# Tuning a nanobody against Hydrogenobaculum thioredoxin

A methionine on a strand of thioredoxin from an unclassified Hydrogenobaculum offers a greasy side chain in a stretch rich in glutamates. Together with nearby helices and loops, this strand forms the site for a 114-residue nanobody. All structures and binding effects described here are computed, and none is measured.

Target sequence: MFKDMIEVTDKDIYQKVMASDTPAILIVTSPDNPRNQEFYEAIAKYIKLYGDKIGFYYLDTTKNDSQQDFGLWAEPSILCFAETMEMDRYENPPTDEQLQASINRMLRIK

Starting nanobody: QVQLVESGGGLVQAGGSLRLSCAASGSIDNILNIGWYRQAPGKQRELVAAIRGDDRINYADSVKGRFTLSRDNAKNTVYLQMNSLKPEDTAVYYCNVFDERFYWGQGTQVTVSS

This is the structural model for those sequences.
Amino acid sequence: MFKDMIEVTDKDIYQKVMASDTPAILIVTSPDNPRNQEFYEAIAKYIKLYGDKIGFYYLDTTKNDSQQDFGLWAEPSILCFAETMEMDRYENPPTDEQLQASINRMLRIK
Amino acid sequence: QVQLVESGGGLVQAGGSLRLSCAASGSIDNILNIGWYRQAPGKQRELVAAIRGDDRINYADSVKGRFTLSRDNAKNTVYLQMNSLKPEDTAVYYCNVFDERFYWGQGTQVTVSS
Repeated sequence: MFKDMIEVTDKDIYQKVMASDTPAILIVTSPDNPRNQEFYEAIAKYIKLYGDKIGFYYLDTTKNDSQQDFGLWAEPSILCFAETMEMDRYENPPTDEQLQASINRMLRIK
Repeated sequence: QVQLVESGGGLVQAGGSLRLSCAASGSIDNILNIGWYRQAPGKQRELVAAIRGDDRINYADSVKGRFTLSRDNAKNTVYLQMNSLKPEDTAVYYCNVFDERFYWGQGTQVTVSS
């Protein structure tokens, strides 16, 4: 679905996005969602800039149920995690200013 | 199984204070995170404050300086002291525990009148 992101599933999502000391950005979507490209483009440069400090993951809602724990209103959604907490969420592609602010918060929680 | 009991919600005038509590019962030997999220009508659920197993505390920017999270490890209880309340703080507040699984309370309503 997103070639430079890591797929998570019901079996490992919480270990990777919640229990890890590494902050995480998660896209929750399905393969055929027409907005997938637009959401990916909003984060693509940040994968290159922060890929060694932040884990970038996706969850396929056609194969998993864990998305129900997040109470999402829309698909795709972007969730930002740090320090075993959800820090931010986006139901529309974030602007650069929004996503940079989220990343700054994620990297400052220690 | 873990059970979460929230209390302390209610109606308060702007500028007032409330103290929420969340008591966790059951087998909770390895809590990785415990805290509070809130959801206002028509809005998504958002983090308010949470404490890690190593006692590090994190607050949402919107509540910093006004809300204080504390923990009583002997009682497996967290408290959210909410001061200088604003109408924008009106929401259902949910206690949340992460211990390899999410556990959610039923929620407690906080209403801040202008």

Numbering runs sequentially along each chain, without an antibody scheme, and all mutations are in the binder.

At the start, binder Phe98 and Phe102, in the CDR3 loop, rest on target Tyr14 and Met18. In CDR1, Asn33 hydrogen-bonds to target Thr84. In CDR2, Ala50 and Asn58 meet the target's methionine, Met85, while Arg52 and Arg56 form salt bridges with target Glu83.

## Design 1

Is mutating arginine 52 to glutamate and asparagine 58 to isoleucine expected to enhance or reduce affinity?

Result: It is expected to do neither, so the starting nanobody remains the current lead. Position 52 loses salt bridges to target Asp21 and Glu83 and puts a negative charge near the latter. A new hydrogen bond to target Thr84 and contact with Met85 may compensate. Binder Ile58 keeps the asparagine's partners.

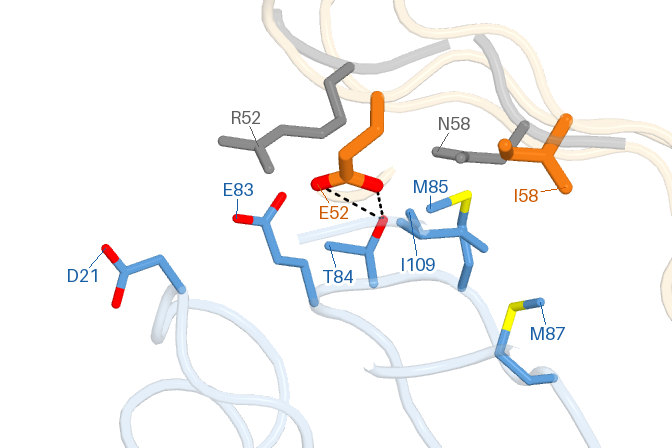
Arginine 52 to glutamate and asparagine 58 to isoleucine, with old side chains gray, new ones orange, and target residues including Glu83 and Met85 blue. Throughout, dashed lines are the polar contacts of just the one model drawn; the text follows the consensus of the predictions, so the two can differ.

## Design 2

Will arginine 56 to lysine, glutamate 100 to arginine and phenylalanine 102 to threonine let the binder engage the target more strongly?

Result: No, it is predicted to engage less strongly. The mutations replace a salt-bridge partner of target Glu83 and a ring lying against target Tyr14, Met18, Asp69 and Phe70. The variant cannot be placed reliably, so contacts cannot identify the cause.

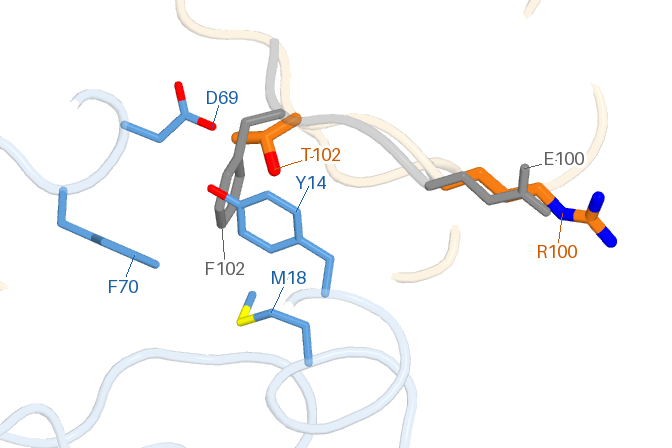
Phenylalanine 102 to threonine and glutamate 100 to arginine, overlaid on the earlier pose near target Tyr14 and Phe70.

## Design 3

Do asparagine 33 to glutamine, arginine 52 to isoleucine and phenylalanine 98 to tryptophan bring about stronger binding than the current lead's?

Result: No, predicted binding weakens. Larger side chains might crowd target Thr84 and Met18, and isoleucine cannot form salt bridges, but no dependable bound structure emerges to check either idea.

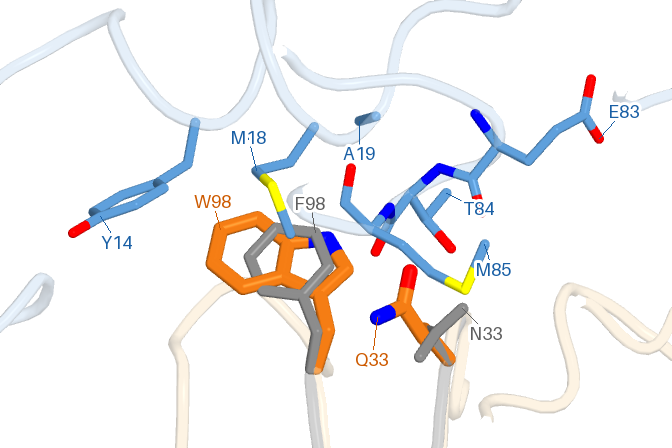
Phenylalanine 98 to tryptophan and asparagine 33 to glutamine, overlaid on the earlier pose near target Met18 and Thr84.

## Design 4

Is the variant with asparagine 33 to serine, arginine 56 to lysine and phenylalanine 98 to leucine a poorer binder than the current lead?

Result: No, it is predicted to be better, and becomes the current lead. Binder Ser33 hydrogen-bonds to the backbone of target Thr84. Binder Leu98 keeps the contacts with target Tyr14 and Met18 and adds Thr84, while position 56 loses its salt bridge. Smaller side chains may fit more closely, though no mutation is tested alone.

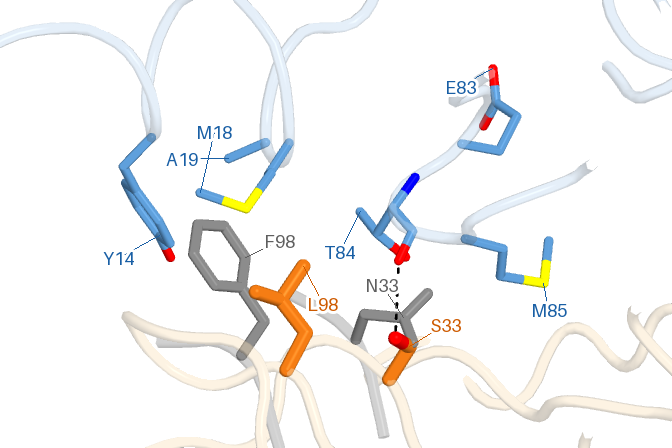
Phenylalanine 98 to leucine and asparagine 33 to serine, with target Tyr14, Met18 and Thr84.

## Design 5

Does glutamate 100 to arginine give better affinity than the current lead has?

Result: Yes, computed affinity is better, and the mutation is kept. The CDR3 glutamate only grazes target Tyr14, whereas the arginine makes a backbone hydrogen bond to it. Binder Lys56 also pairs with target Glu83. Swapping negative charge for positive may suit this acidic site.

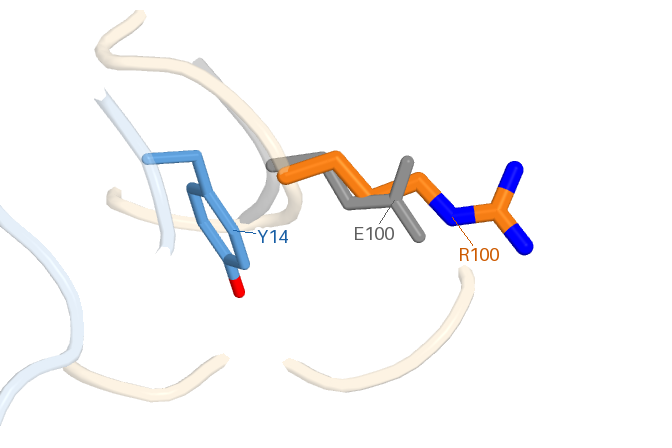
Glutamate 100 to arginine, beside target Tyr14.

## Design 6

Is mutating aspartate 99 to alanine and phenylalanine 102 to threonine expected to enhance or reduce affinity?

Result: It is expected to enhance affinity greatly, and both mutations carry forward. Position 102 gives up target Met18, Phe70, Phe81 and Glu86 for Asp69, while position 99 stays marginal. Binder Leu98 now reaches target Phe81, and binder Leu32 reaches target Met18. Removing the ring may let these leucines settle in. However, Thr102 also appears in the weaker design 2, so any benefit seems to depend on the accompanying residues.

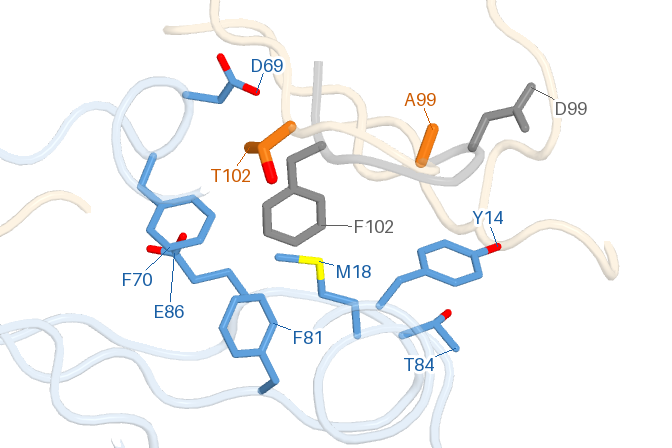
Phenylalanine 102 to threonine and aspartate 99 to alanine, with target Met18, Asp69 and Phe81.

## Design 7

Will leucine 32 to tyrosine and arginine 100 to valine let the binder engage more strongly?

Result: No, modelled engagement is far weaker. Binder Tyr32 loses the leucine's contacts with target Tyr14 and Met18, and the short valine scarcely reaches Tyr14. Binder Leu98 also leaves target Phe81. Poorer coverage of this hydrophobic patch is a likely cause.

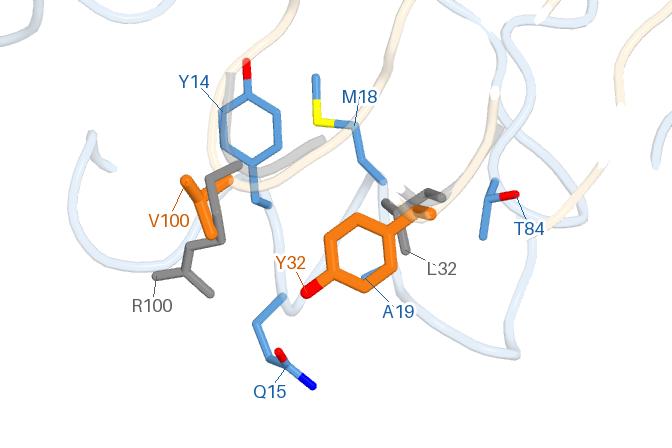
Leucine 32 to tyrosine and arginine 100 to valine, with target Tyr14, Met18 and Ala19.

## Design 8

Do arginine 52 to proline and arginine 100 to tyrosine bring about stronger binding?

Result: No, predicted binding roughly matches the current lead, which stays. Proline gives up the salt bridge to target Glu83 but also removes a positive charge near target Arg108, perhaps an even trade. Tyrosine, like arginine, lies against target Tyr14.

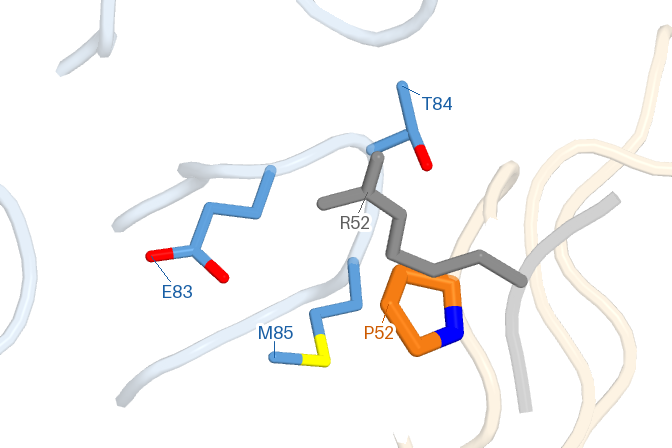
Arginine 52 to proline, with target Glu83, Thr84 and Met85.

## Design 9

Is the variant with leucine 32 to valine, arginine 52 to asparagine and leucine 98 to tyrosine a poorer binder?

Result: Yes, it is predicted to be far poorer. Binder Val32 falls short of target Met18, and position 52 trades its salt bridge for a hydrogen bond to the backbone of target Glu83. Binder Tyr98 gains target Phe70 and a hydrogen bond to Glu86 but loses Met85. The new bonds apparently cannot replace the lost fit.

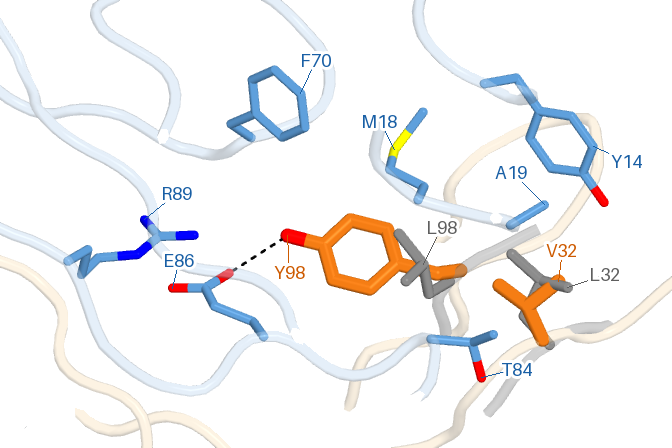
Leucine 98 to tyrosine and leucine 32 to valine, with target Met18, Phe70 and Glu86.

## Design 10

Do asparagine 30 to glycine and glycine 53 to valine give better affinity?

Result: Yes, predicted affinity improves, and both join the current lead. Where the CDR1 asparagine only brushes target Tyr14, glycine makes a backbone hydrogen bond, possibly helped by its flexibility. Position 53 has no steady target contact before or after, so its share is unknown.

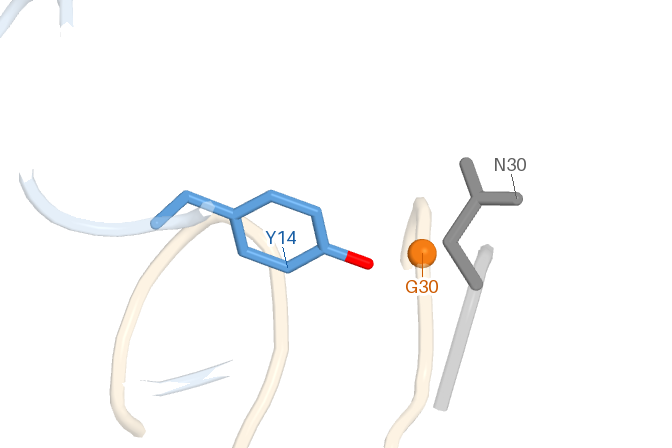
Asparagine 30 to glycine, beside target Tyr14.

## Design 11

Is arginine 52 to histidine expected to enhance or reduce affinity?

Result: It is expected to reduce it. In the current lead, the arginine lies along target Glu83 and Met85, and histidine leaves both to hydrogen-bond with Thr84. Lost packing may matter, but proline makes little contact here in design 8 without a net cost, so the explanation is incomplete.

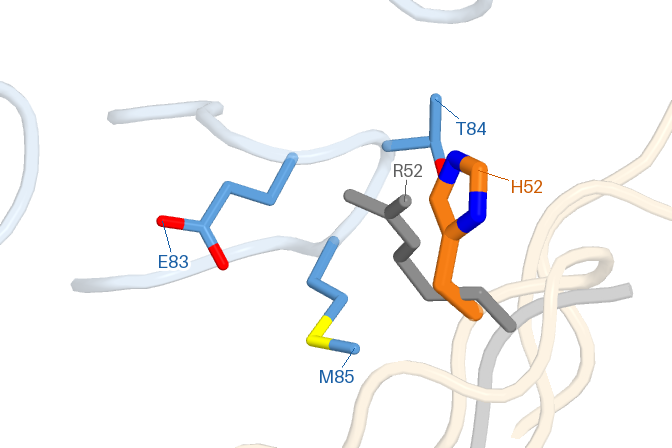
Arginine 52 to histidine, with target Glu83, Thr84 and Met85.

## Design 12

Will asparagine 58 to aspartate, arginine 100 to tyrosine and arginine 101 to methionine let the binder engage more strongly?

Result: No, it is predicted to engage far less strongly. Binder Asp58 pairs with target Arg108 but sits near the like-charged Glu83. Position 101 loses its salt bridge to target Asp69, while position 100 still meets target Tyr14. Each mutation makes the binder more negative, which plausibly hurts at an acidic site.

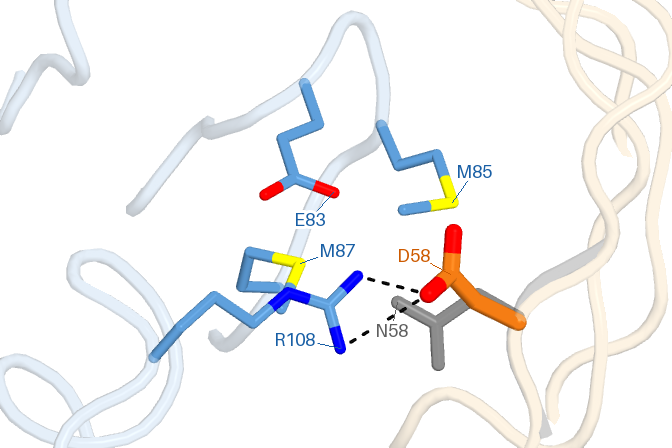
Asparagine 58 to aspartate, with target Glu83, Met85 and Arg108.

## Design 13

Does arginine 101 to lysine bring about stronger binding?

Result: No, computed binding is about the same, and the arginine stays. Lysine keeps the charge but hardly reaches target Asp69, suggesting that the salt bridge itself contributes little.

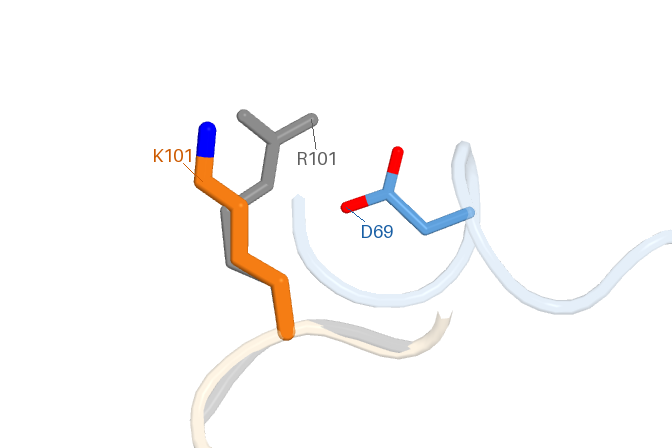
Arginine 101 to lysine, beside target Asp69.

## Design 14

Is the variant with serine 33 to glycine and alanine 99 to glutamate a poorer binder?

Result: Yes, it is predicted to be far poorer. Glycine removes the serine that bonds to the backbone of target Thr84, and glutamate puts a charge near target Tyr14 and Met18. Either could hurt, but the modelled complex is too uncertain to tell.

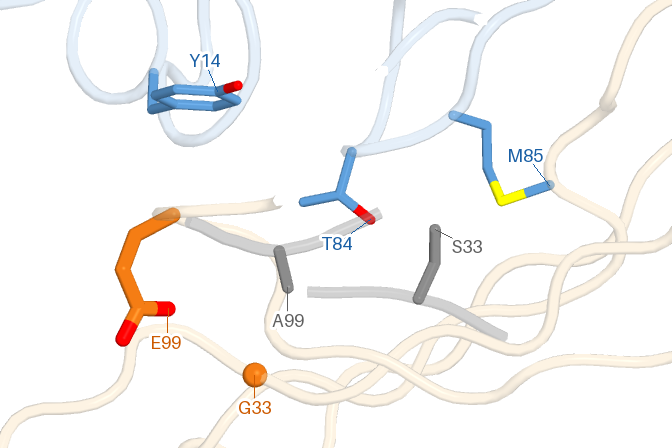
Alanine 99 to glutamate and serine 33 to glycine, with target Tyr14 and Thr84.

## Design 15

Do leucine 32 to tryptophan and leucine 98 to methionine give better affinity?

Result: No, predicted affinity is much poorer. Both leucines contact target Met18 in the current lead. Their replacements are also hydrophobic, so shape may be the problem, although there is no trustworthy binding arrangement to inspect.

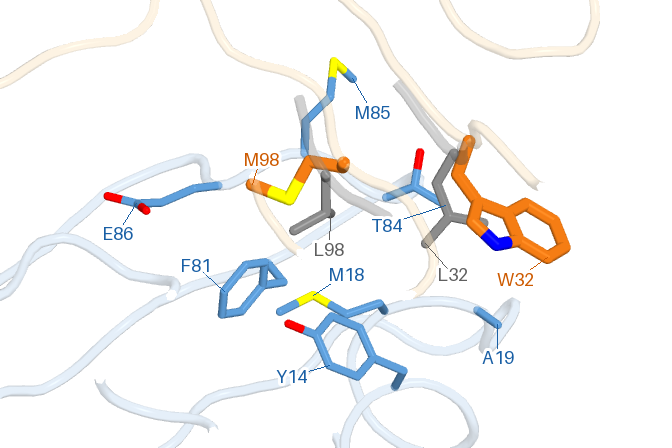
Leucine 32 to tryptophan and leucine 98 to methionine, with target Tyr14, Met18 and Phe81.

## Design 16

Is mutating alanine 50 to glutamate and arginine 101 to tyrosine expected to enhance or reduce affinity?

Result: It is expected to reduce it sharply. A larger, charged residue replaces the alanine against target Met85, and the salt-bridge partner of target Asp69 goes. Design 13 makes that bridge the less likely cause, but this variant's contacts remain unresolved.

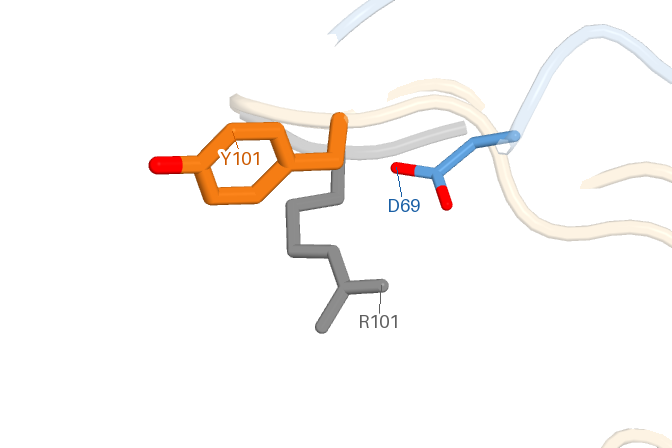
Arginine 101 to tyrosine, overlaid on the earlier pose beside target Asp69.

## Design 17

Will serine 33 to isoleucine and alanine 99 to isoleucine let the binder engage more strongly?

Result: No, modelled engagement is far weaker. Isoleucine has no hydroxyl to offer the backbone of target Thr84, and it adds bulk at both positions. With no reliable placement of the binder, crowding is only an inference.

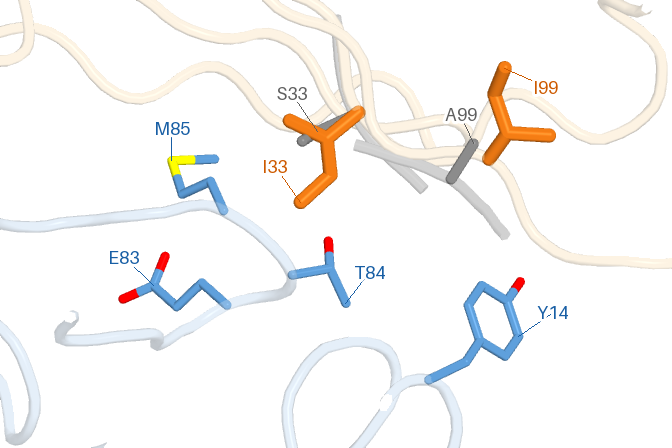
Serine 33 and alanine 99 to isoleucine, overlaid on the earlier pose near target Tyr14 and Thr84.

## Design 18

Do asparagine 58 to phenylalanine and leucine 98 to methionine bring about stronger binding?

Result: No, predicted binding weakens. The phenylalanine keeps target Met85 and adds Glu83 and Ile109. The methionine keeps target Phe81 but exchanges Met18 and Met85 for Glu86, a loss of hydrophobic contact that may outweigh the gain.

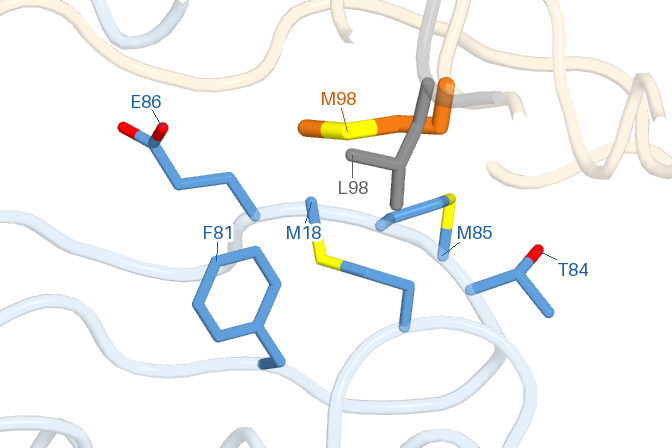
Leucine 98 to methionine, with target Met18, Phe81, Met85 and Glu86.

## Design 19

Is the leucine 98 to isoleucine variant a poorer binder than the current lead?

Result: Yes, it is predicted to be poorer. Isoleucine retains target Met18 and Met85 but misses Phe81, and binder Arg52 and Thr102 also lose contacts. The two side chains are isomers, so the position of the branch probably matters.

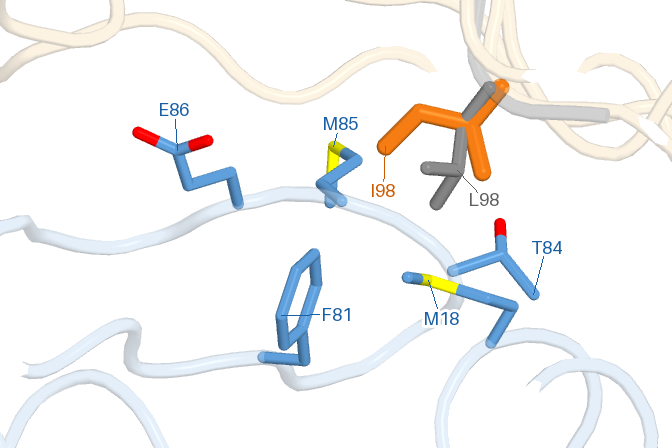
Leucine 98 to isoleucine, with target Met18, Phe81 and Met85.

## The best design

Design 10 is the best overall, with a confidently modelled interface and far better predicted binding than the start. It carries the new residues Gly30, Ser33, Val53, Lys56, Leu98, Ala99, Arg100 and Thr102.

Final sequence: QVQLVESGGGLVQAGGSLRLSCAASGSIDGILSIGWYRQAPGKQRELVAAIRVDDKINYADSVKGRFTLSRDNAKNTVYLQMNSLKPEDTAVYYCNVLARRTYWGQGTQVTVSS

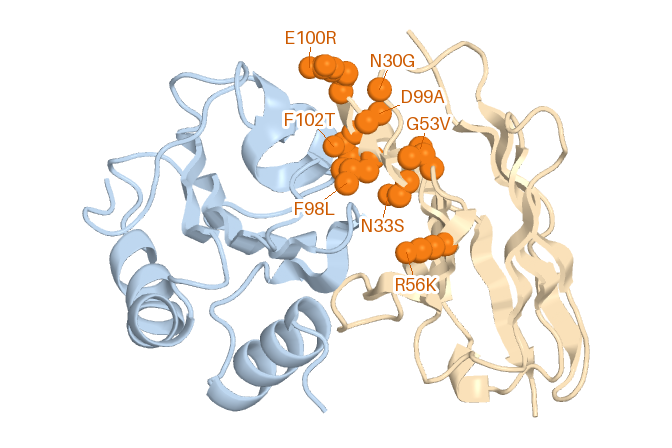
The final complex, with the target pale blue, the binder pale orange and side chains that differ from the start as orange spheres.

## What this target wants

The predictions favor leucines at binder positions 32 and 98, which together cover target Tyr14, Met18, Ala19, Phe81 and Met85. Around them they favor small binder residues: Ser33 bonding to the backbone of target Thr84, Ala50 against target Met85, and Ala99 paired with Thr102. Most of these preferences rest on combined mutations.

Binder Gly30 and Arg100 engage target Tyr14. The framework's Tyr37 and Trp104, neither of them varied, bond to the target backbone at Glu86 and Phe70, respectively. Individual salt bridges from binder positions 52 and 101 appear dispensable.

The predictions disfavor reshaping either leucine, adding bulk at positions 33, 50 or 99, placing histidine at 52, and making the finished binder markedly more negative. They favor a close hydrophobic fit, supported by backbone hydrogen bonds and some positive charge.